Researcher: The target is a cold-shock protein from Clostridium: MEKRTGTVKKIVSERGFGFIKDQENDYFFHFSNMVDPDKFKQLEIGDKVEFDISQDKSNREVAINIKGADI
The starting antibody Fv, numbered sequentially along each chain, is: VH: QVQLQQSGPELVKPGASVKISCKASGYTSKGEYINWVKQRPGQGLEWIGRIAPVVNIINYSEKFKGKATLTADKSSSTAYMHLSSLTSVDSAVYFCARELVYMGYYDPMDYWGQGTSVTVSS VL: DILLTQSPAILSVSPGERVSLSCRASQSIGDDLHWYQQRTNGSPRPLIKYATTLLSGIPSRFSGSGSGTDFTLNINSVESEDIADYFCQQSFSVSSTFGAGTKLELK

Co-folded model of the target and the binder:
């Protein structure tokens, strides 16, 4: 899996998911795919993150292994 | 071995409240949910809601809003369900069950507690 | 809430028969449907995830089919240990629901 860097574009805190953008695409993520899910409630729009790309069961690209870029 | 151990049976009067516990062991809590499910005698399963203990995200069935309150204590690996203003229709067995999340999809409930019987006597 | 209608409510069969249990959703749910077995006095256990995927440890006589609104659980040769209640569950909505169940019994 390629490591990517992007920024948090959107967070839906009460539903546990959000979107990360890089220069090319937006990627869905769920808090369960964060390296440390405890940090989900601390994320803010604009935060820099590192992540990998994977595919969901419908072959759509999603972000996994999400962590803060400065951490 | 993943196990969900629930608290023992409750016999209560109408109007009372109960708090049921569900202690998880055999895995490290991360992104999973604990679900709560009601089953009246001889009846089917009703989904009450779910809680993600690590992030404290909670979803309720509309039918159970105002009846059930879900909490979790991450340090003790225990989830709780509080049922208020009990009446005879609340007499049931209540299960907790673990639900993993895969890429934003909710897997089936893979491990279930043994159930907690609540009897509301008139 | 998404309504799941299971039919028949009760199904009486002889050992070795093929049975099909129906679950119909009130709206399209893709393949976000799971099947559970519950034996008398037992906790439910999952059999099939995402409409068609057989879970580890579940006998191959069980299979699932369907997508959208119409789903089927099949048992291709019923054994006495299969006598139980069977429930479908949708995980499409954040507010999950179960069907009312089908009771499978021996003649």
């Amino acid at each position: 899996m390629e490591k990517r860097t992007g920024t948090v574009k959107k967070i839906v805190s009460e539903r546990g998911f959000g979107f990360i953008k890089d220069q090319e695409n937006d990627y869905f993520f769920h808090f369960s795919n964060m390296v440390d899910p405890d940090k989900f409630k601390q994320l803010e729009i604009g935060d820099k993150v590192e992540f990998d790309i994977s595919q969901d069961k419908s072959n759509r690209e999603v972000a996994i292994n999400i962590k803060g870029a400065d951490i | 071995q993943v196990q969900l151990q629930q608290s023992g049976p409750e016999l209560v009067k109408p109007g009372a409240s109960v708090k049921i516990s569900c202690k998880a062991s055999g895995y490290t809590s991360k992104g999973e949910y604990i679900n709560w499910v009601k089953q009246r005698p001889g009846q089917g399963l009703e989904w009450i809601g779910r809680i993600a203990p690590v992030v404290n995200i909670i979803n309720y069935s509309e039918k159970f809003k105002g009846k059930a309150t879900l909490t979790a204590d991450k340090s003790s690996s225990t989830a709780y369900m509080h049922l208020s203003s009990l009446t005879s229709v609340d007499s049931a067995v209540y299960f907790c069950a673990r639900e993993l999340v895969y890429m934003g999809y909710y897997d089936p409930m893979d491990y279930w507690g043994q159930g907690t019987s609540v009897t509301v006597s008139s | 809430d998404i309504l799941l209608t299971q039919s028949p409510a009760i199904l009486s069969v002889s050992p070795g028969e093929r049975v099909s249990l129906s679950c119909r959703a009130s709206q399209s749910i893709g393949d976000d449907l799971h099947w559970y077995q519950q034996r008398t006095n037992g906790s439910p256990r999952p059999l099939i995830k995402y409409a068609t995927t057989l879970l580890s440890g579940i006998p191959s006589r069980f299979s699932g089919s369907g997508s959208g609104t119409d789903f089927t659980l099949n048992i291709n040769s019923v054994e006495s240990e299969d006598i139980a209640d069977y429930f479908c569950q949708q995980s499409f909505s954040v507010s999950s629901t179960f069907g009312a169940g089908t009771k499978l019994e021996l003649k």

Modeller: Every structure and binding outcome here is a computer prediction rather than a measurement.

Researcher: What does heavy-chain V54K do? This CDR-H2 valine rests against the target's P37 and D38.

Modeller: It is expected to hurt. Lysine forms a salt bridge with D38 but leaves P37. The new charge pair probably cannot repay the lost nonpolar contact.

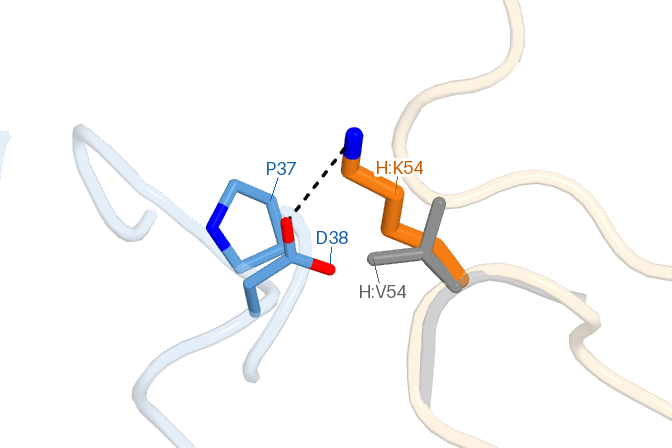
Heavy-chain V54K beside target P37 and D38, with the old side chain gray, the new one orange and target residues blue. Dashes in these pictures mark polar contacts in a single prediction; the text goes by what most predictions agree on, which may be fewer bonds.

Researcher: And heavy-chain M103L, in CDR-H3? The methionine lies across the target's D56, V62 and I64.

Modeller: That is a predicted gain, and becomes the running best. Leucine keeps D56 and V62, gives up I64, and adds a backbone hydrogen bond to target N33. The shorter side chain may let the loop settle closer.

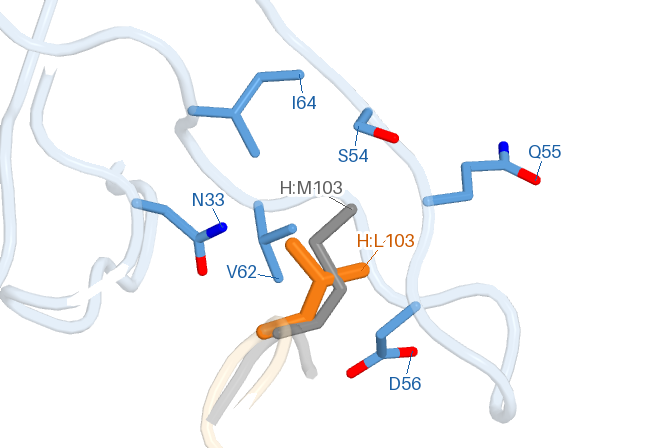
Heavy-chain M103L with target N33, D56, V62 and I64.

Researcher: Next door, heavy-chain G104 only grazes the target's F28, H30 and N33. What about G104F?

Modeller: The calculation strongly disfavors it. No reliable pose emerges, so the cause is uncertain. The loop may need glycine's small size or backbone freedom.

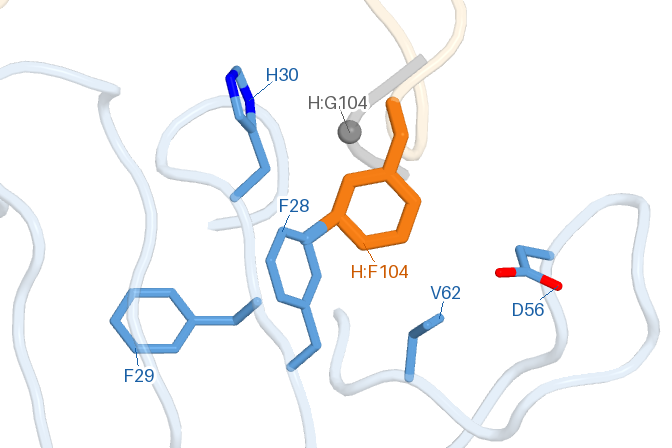
Heavy-chain G104F with target F28, H30 and V62.

Researcher: Suppose heavy-chain V101H and Y102T come together. The valine contacts target H30 and hydrogen-bonds through its backbone to target S32, while the tyrosine brushes target N33.

Modeller: Predicted affinity is much lower. Histidine still meets H30 but loses the S32 bond, and threonine finds no stable partner. Hydrogen bonds from heavy-chain L103 to target N33 and heavy-chain Y106 to H30 also disappear. CDR-H3 may shift, though neither change can be singled out.

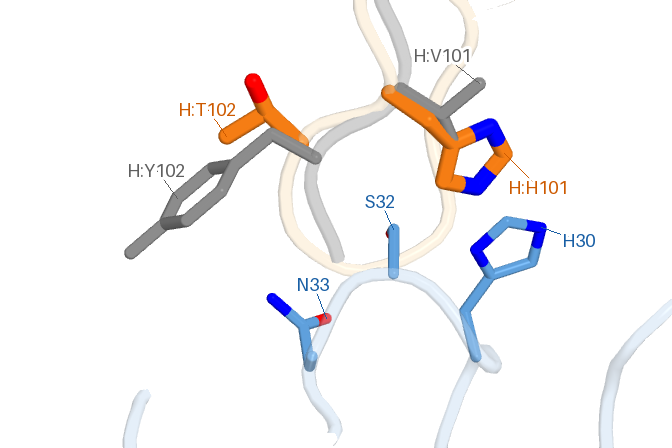
Heavy-chain V101H and Y102T with target H30, S32 and N33.

Researcher: How does heavy-chain L103H fare? The leucine has its backbone bond to target N33 and sits against D56 and V62.

Modeller: It is predicted to improve binding, so this mutant is now the running best. Histidine hydrogen-bonds to N33 while retaining D56 and V62, and its polar ring plausibly suits this partly polar patch. Target K57 also gains contact with heavy-chain Y102 and a salt bridge with light-chain D32, although heavy-chain N56, V101 and Y106 each lose a hydrogen bond.

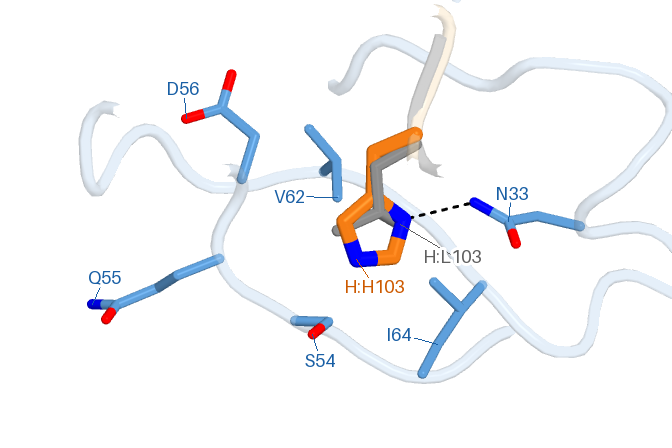
Heavy-chain L103H with target N33, D56 and V62.

Researcher: Light-chain D31, in CDR-L1, forms a salt bridge with K57 in a target loop. What happens with D31T?

Modeller: A large predicted loss. Threonine still hydrogen-bonds to K57, but heavy-chain Y102 slips off that lysine. A neutral hydroxyl seems a poor substitute for the negative charge.

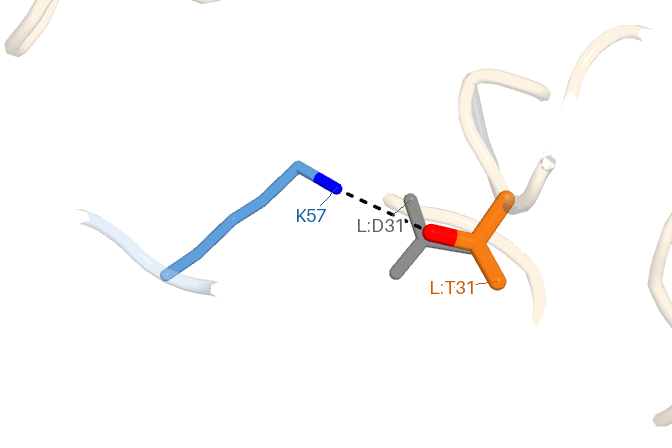
Light-chain D31T with target K57.

Researcher: Take heavy-chain S29P with light-chain V94D. The CDR-H1 serine has no lasting target contact, and the CDR-L3 valine leans on target R15.

Modeller: The pair is favored by the calculation and carries forward as the running best. Aspartate makes a salt bridge with R15, while proline stays off the target and heavy-chain I57 loses target F40. Charge pairing is the visible explanation, but proline could contribute by stiffening its loop.

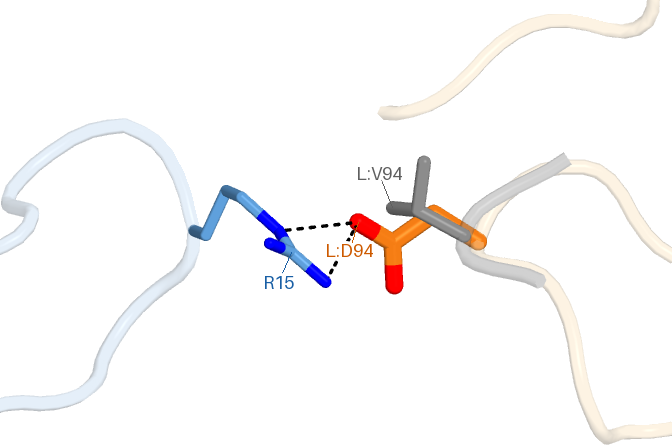
Light-chain V94D with target R15.

Researcher: What about heavy-chain Y105D? The tyrosine hydrogen-bonds to the target's D56 and R60 and lies against D56 and K57.

Modeller: It is predicted to impair binding. Aspartate touches K57 and bonds to its backbone, but loses both original hydrogen bonds and puts a negative charge near D56. Repulsion and the missing ring probably outweigh the contacts gained elsewhere.

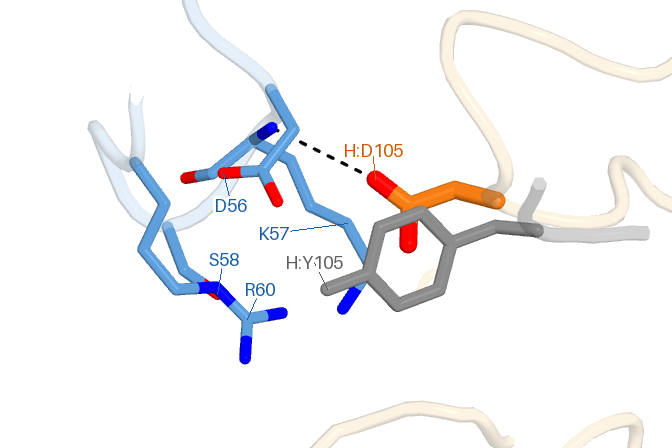
Heavy-chain Y105D with target D56, K57 and R60.

Researcher: Now combine heavy-chain H103L and light-chain D94A. The histidine bonds to target N33, and the aspartate pairs with target R15.

Modeller: Together they are expected to hurt considerably. Leucine returns to a backbone bond with N33, and alanine touches R15 without a salt bridge. Target K57 loses heavy-chain Y102 and its bridge to light-chain D32. Leucine was already less favored than histidine, so alanine's share is unclear.

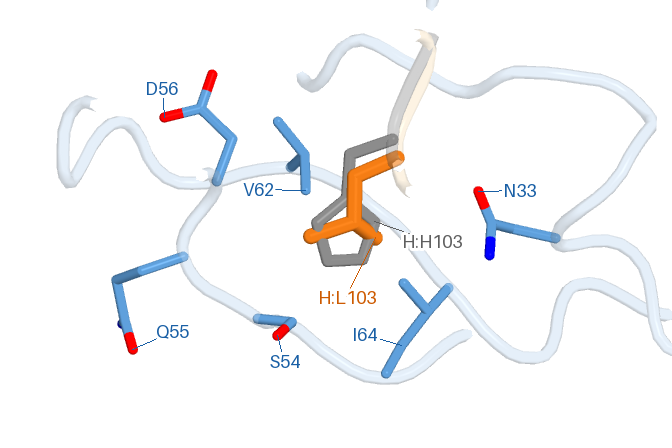
Heavy-chain H103L with target N33, D56 and V62.

Researcher: And H103L alongside G31L, both heavy-chain? The histidine has that N33 bond, and the glycine skims the target's F31, S32 and P37.

Modeller: The predicted loss is large. Heavy-chain L31 settles on S32, and L103 contacts N33, D56 and V62, with a backbone bond to N33. Target K41 loses its links to heavy-chain V55 and I57, and target K57 loses heavy-chain Y102. Added bulk may displace the neighboring loop, but G31L is not isolated here.

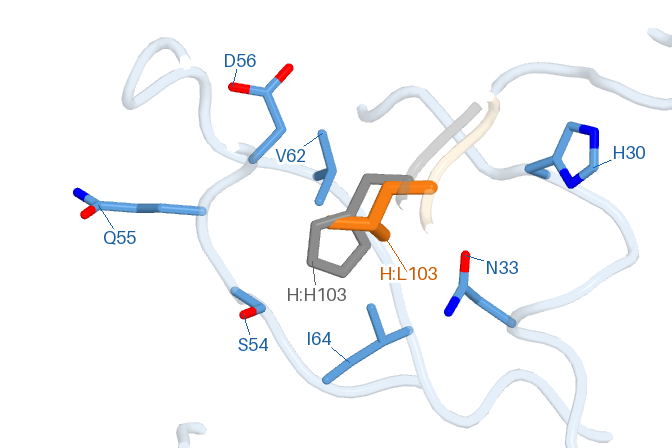
Heavy-chain H103L with target H30, N33, D56 and V62.

Researcher: What of heavy-chain H103F with light-chain F92N? The histidine touches target N33, D56 and V62, while light-chain F92 has no consistent target contact.

Modeller: This mutant is heavily disfavored by the calculation. The new phenylalanine reaches target I64 too, but bonds to N33 only through its backbone, and the asparagine stays clear of the target. Among other shifts, heavy-chain A52 leaves target F31 and heavy-chain K74 loses its salt bridge to target D38. This pair alone cannot show which change is responsible.

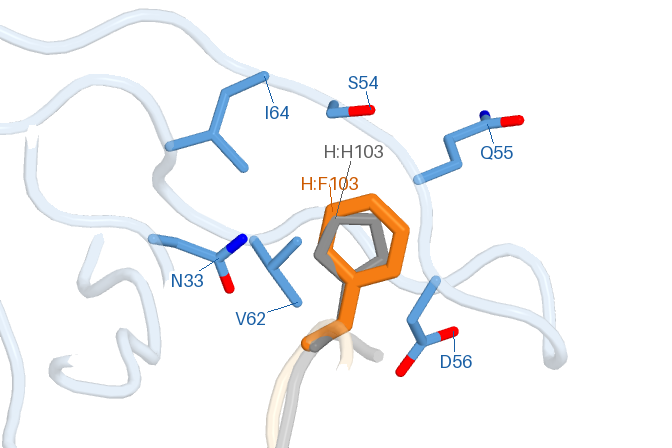
Heavy-chain H103F with target N33, D56, V62 and I64.

Researcher: How about heavy-chain G104R? In the running best, that glycine makes glancing contact with target F28 and H30.

Modeller: Predicted affinity is lower, even though arginine lies against F28 and heavy-chain Y102 gains a bond to the backbone of target K57. The contacts do not explain that. Since phenylalanine was also disfavored, this position may tolerate bulk poorly.

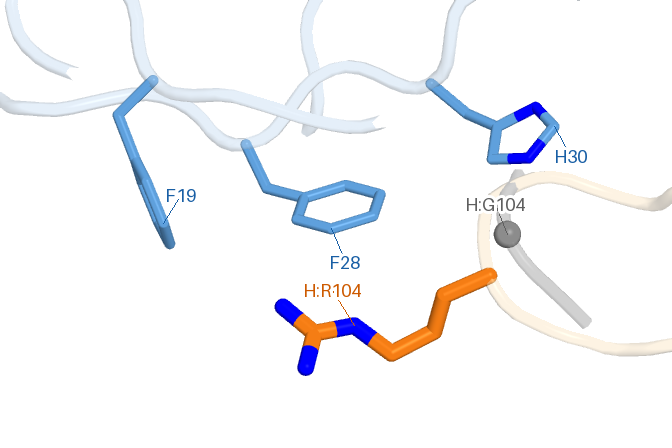
Heavy-chain G104R with target F19, F28 and H30.

Researcher: What does heavy-chain H103F do alone, replacing the histidine that bonds to target N33?

Modeller: It is expected to hurt badly, even without F92N. Phenylalanine covers the target's N33, D56, V62 and I64, but the hydrogen bond is gone. This suggests that histidine's polarity or smaller size matters more than broad nonpolar contact.

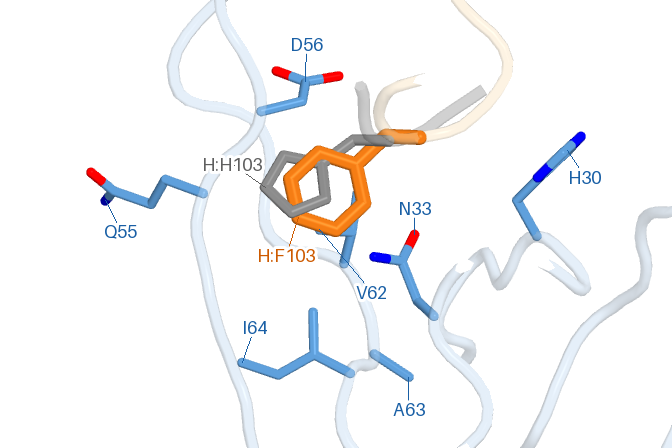
Heavy-chain H103F with target N33, D56, V62 and I64.

Researcher: Heavy-chain V55 sits on target F31 and bonds through its backbone to target K41. What about V55L?

Modeller: The calculation disfavors it. Leucine contacts the target's F31, F40 and K41, but the backbone bond is lost and heavy-chain I57 leaves K41. The longer side chain may nudge CDR-H2 out of position.

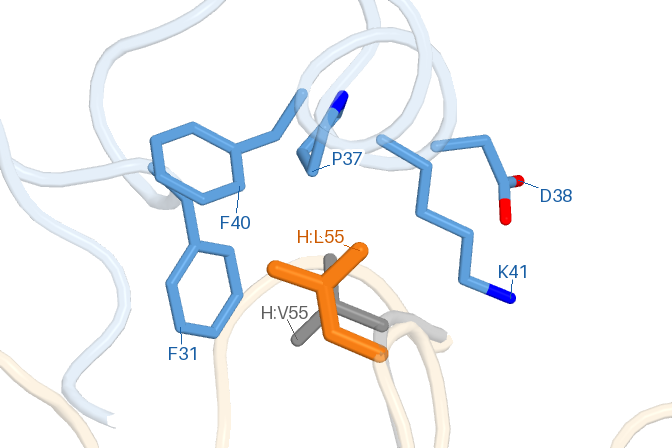
Heavy-chain V55L with target F31, F40 and K41.

Researcher: Consider heavy-chain K30R with I57P. The lysine hardly reaches target V35 and P37, and the isoleucine rests on target F31 and K41.

Modeller: They are predicted to impair binding severely. Arginine hydrogen-bonds to the backbone of target M34 and V35 and touches P37, while proline keeps F31 but loses K41. Proline may distort CDR-H2, though the two effects cannot be separated.

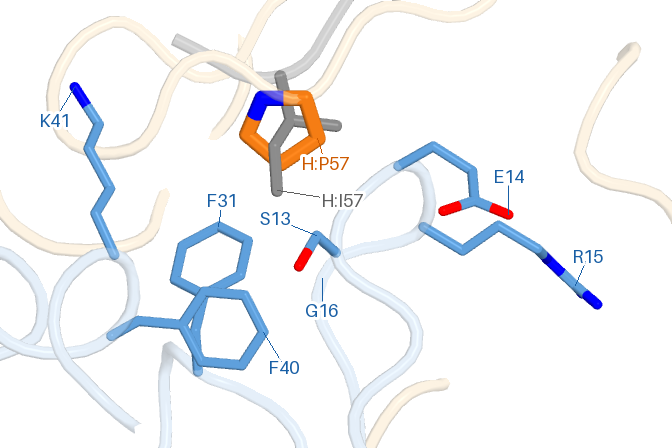
Heavy-chain I57P with target F31, F40 and K41.

Researcher: And heavy-chain I57E with light-chain Y50D? The isoleucine contacts target F31 and K41, and the CDR-L2 tyrosine lies along target K57.

Modeller: Predicted affinity falls sharply, and the complex has no dependable pose. Both changes swap a packing side chain for an acid, so lost nonpolar contact is a possible cause, but either could be responsible.

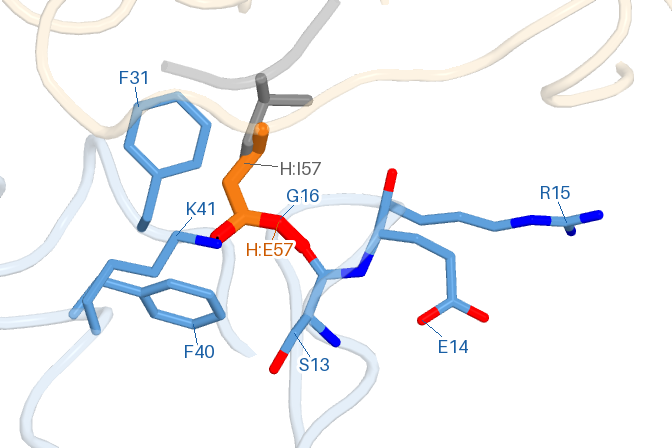
Heavy-chain I57E with target R15, F31 and K41.

Researcher: Which design is best overall?

Modeller: The one carrying heavy-chain S29P and M103H with light-chain V94D. It is predicted to bind far better than the start, with a confidently modelled interface: VH: QVQLQQSGPELVKPGASVKISCKASGYTPKGEYINWVKQRPGQGLEWIGRIAPVVNIINYSEKFKGKATLTADKSSSTAYMHLSSLTSVDSAVYFCARELVYHGYYDPMDYWGQGTSVTVSS VL: DILLTQSPAILSVSPGERVSLSCRASQSIGDDLHWYQQRTNGSPRPLIKYATTLLSGIPSRFSGSGSGTDFTLNINSVESEDIADYFCQQSFSDSSTFGAGTKLELK

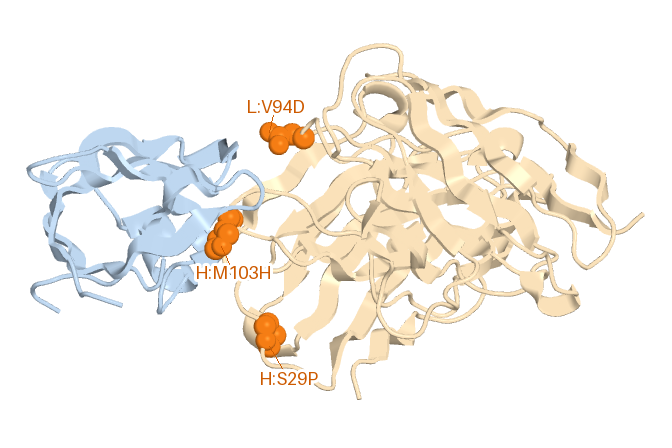
The final complex, with the target pale blue, the binder pale orange and side chains that differ from the start as orange spheres.

Researcher: What does this target want from a binder?

Modeller: The predictions favor nonpolar cover for target F31, from heavy-chain Y33, A52, V55 and I57, with heavy-chain V54 on target P37 and K74 pairing with target D38. In CDR-H3, they favor V101 against target H30, histidine at 103 bonding to target N33, glycine at 104, and Y105 bonding to target D56 and R60. Target K57 suits light-chain D31 and D32, flanked by light-chain Y50 and heavy-chain Y102. Light-chain D94 complements target R15, though that gain comes together with heavy-chain S29P.

They disfavor bulk at heavy-chain 104, phenylalanine at 103, a longer side chain at 55, lysine at 54, an acid at 105, and losing the charge of light-chain D31.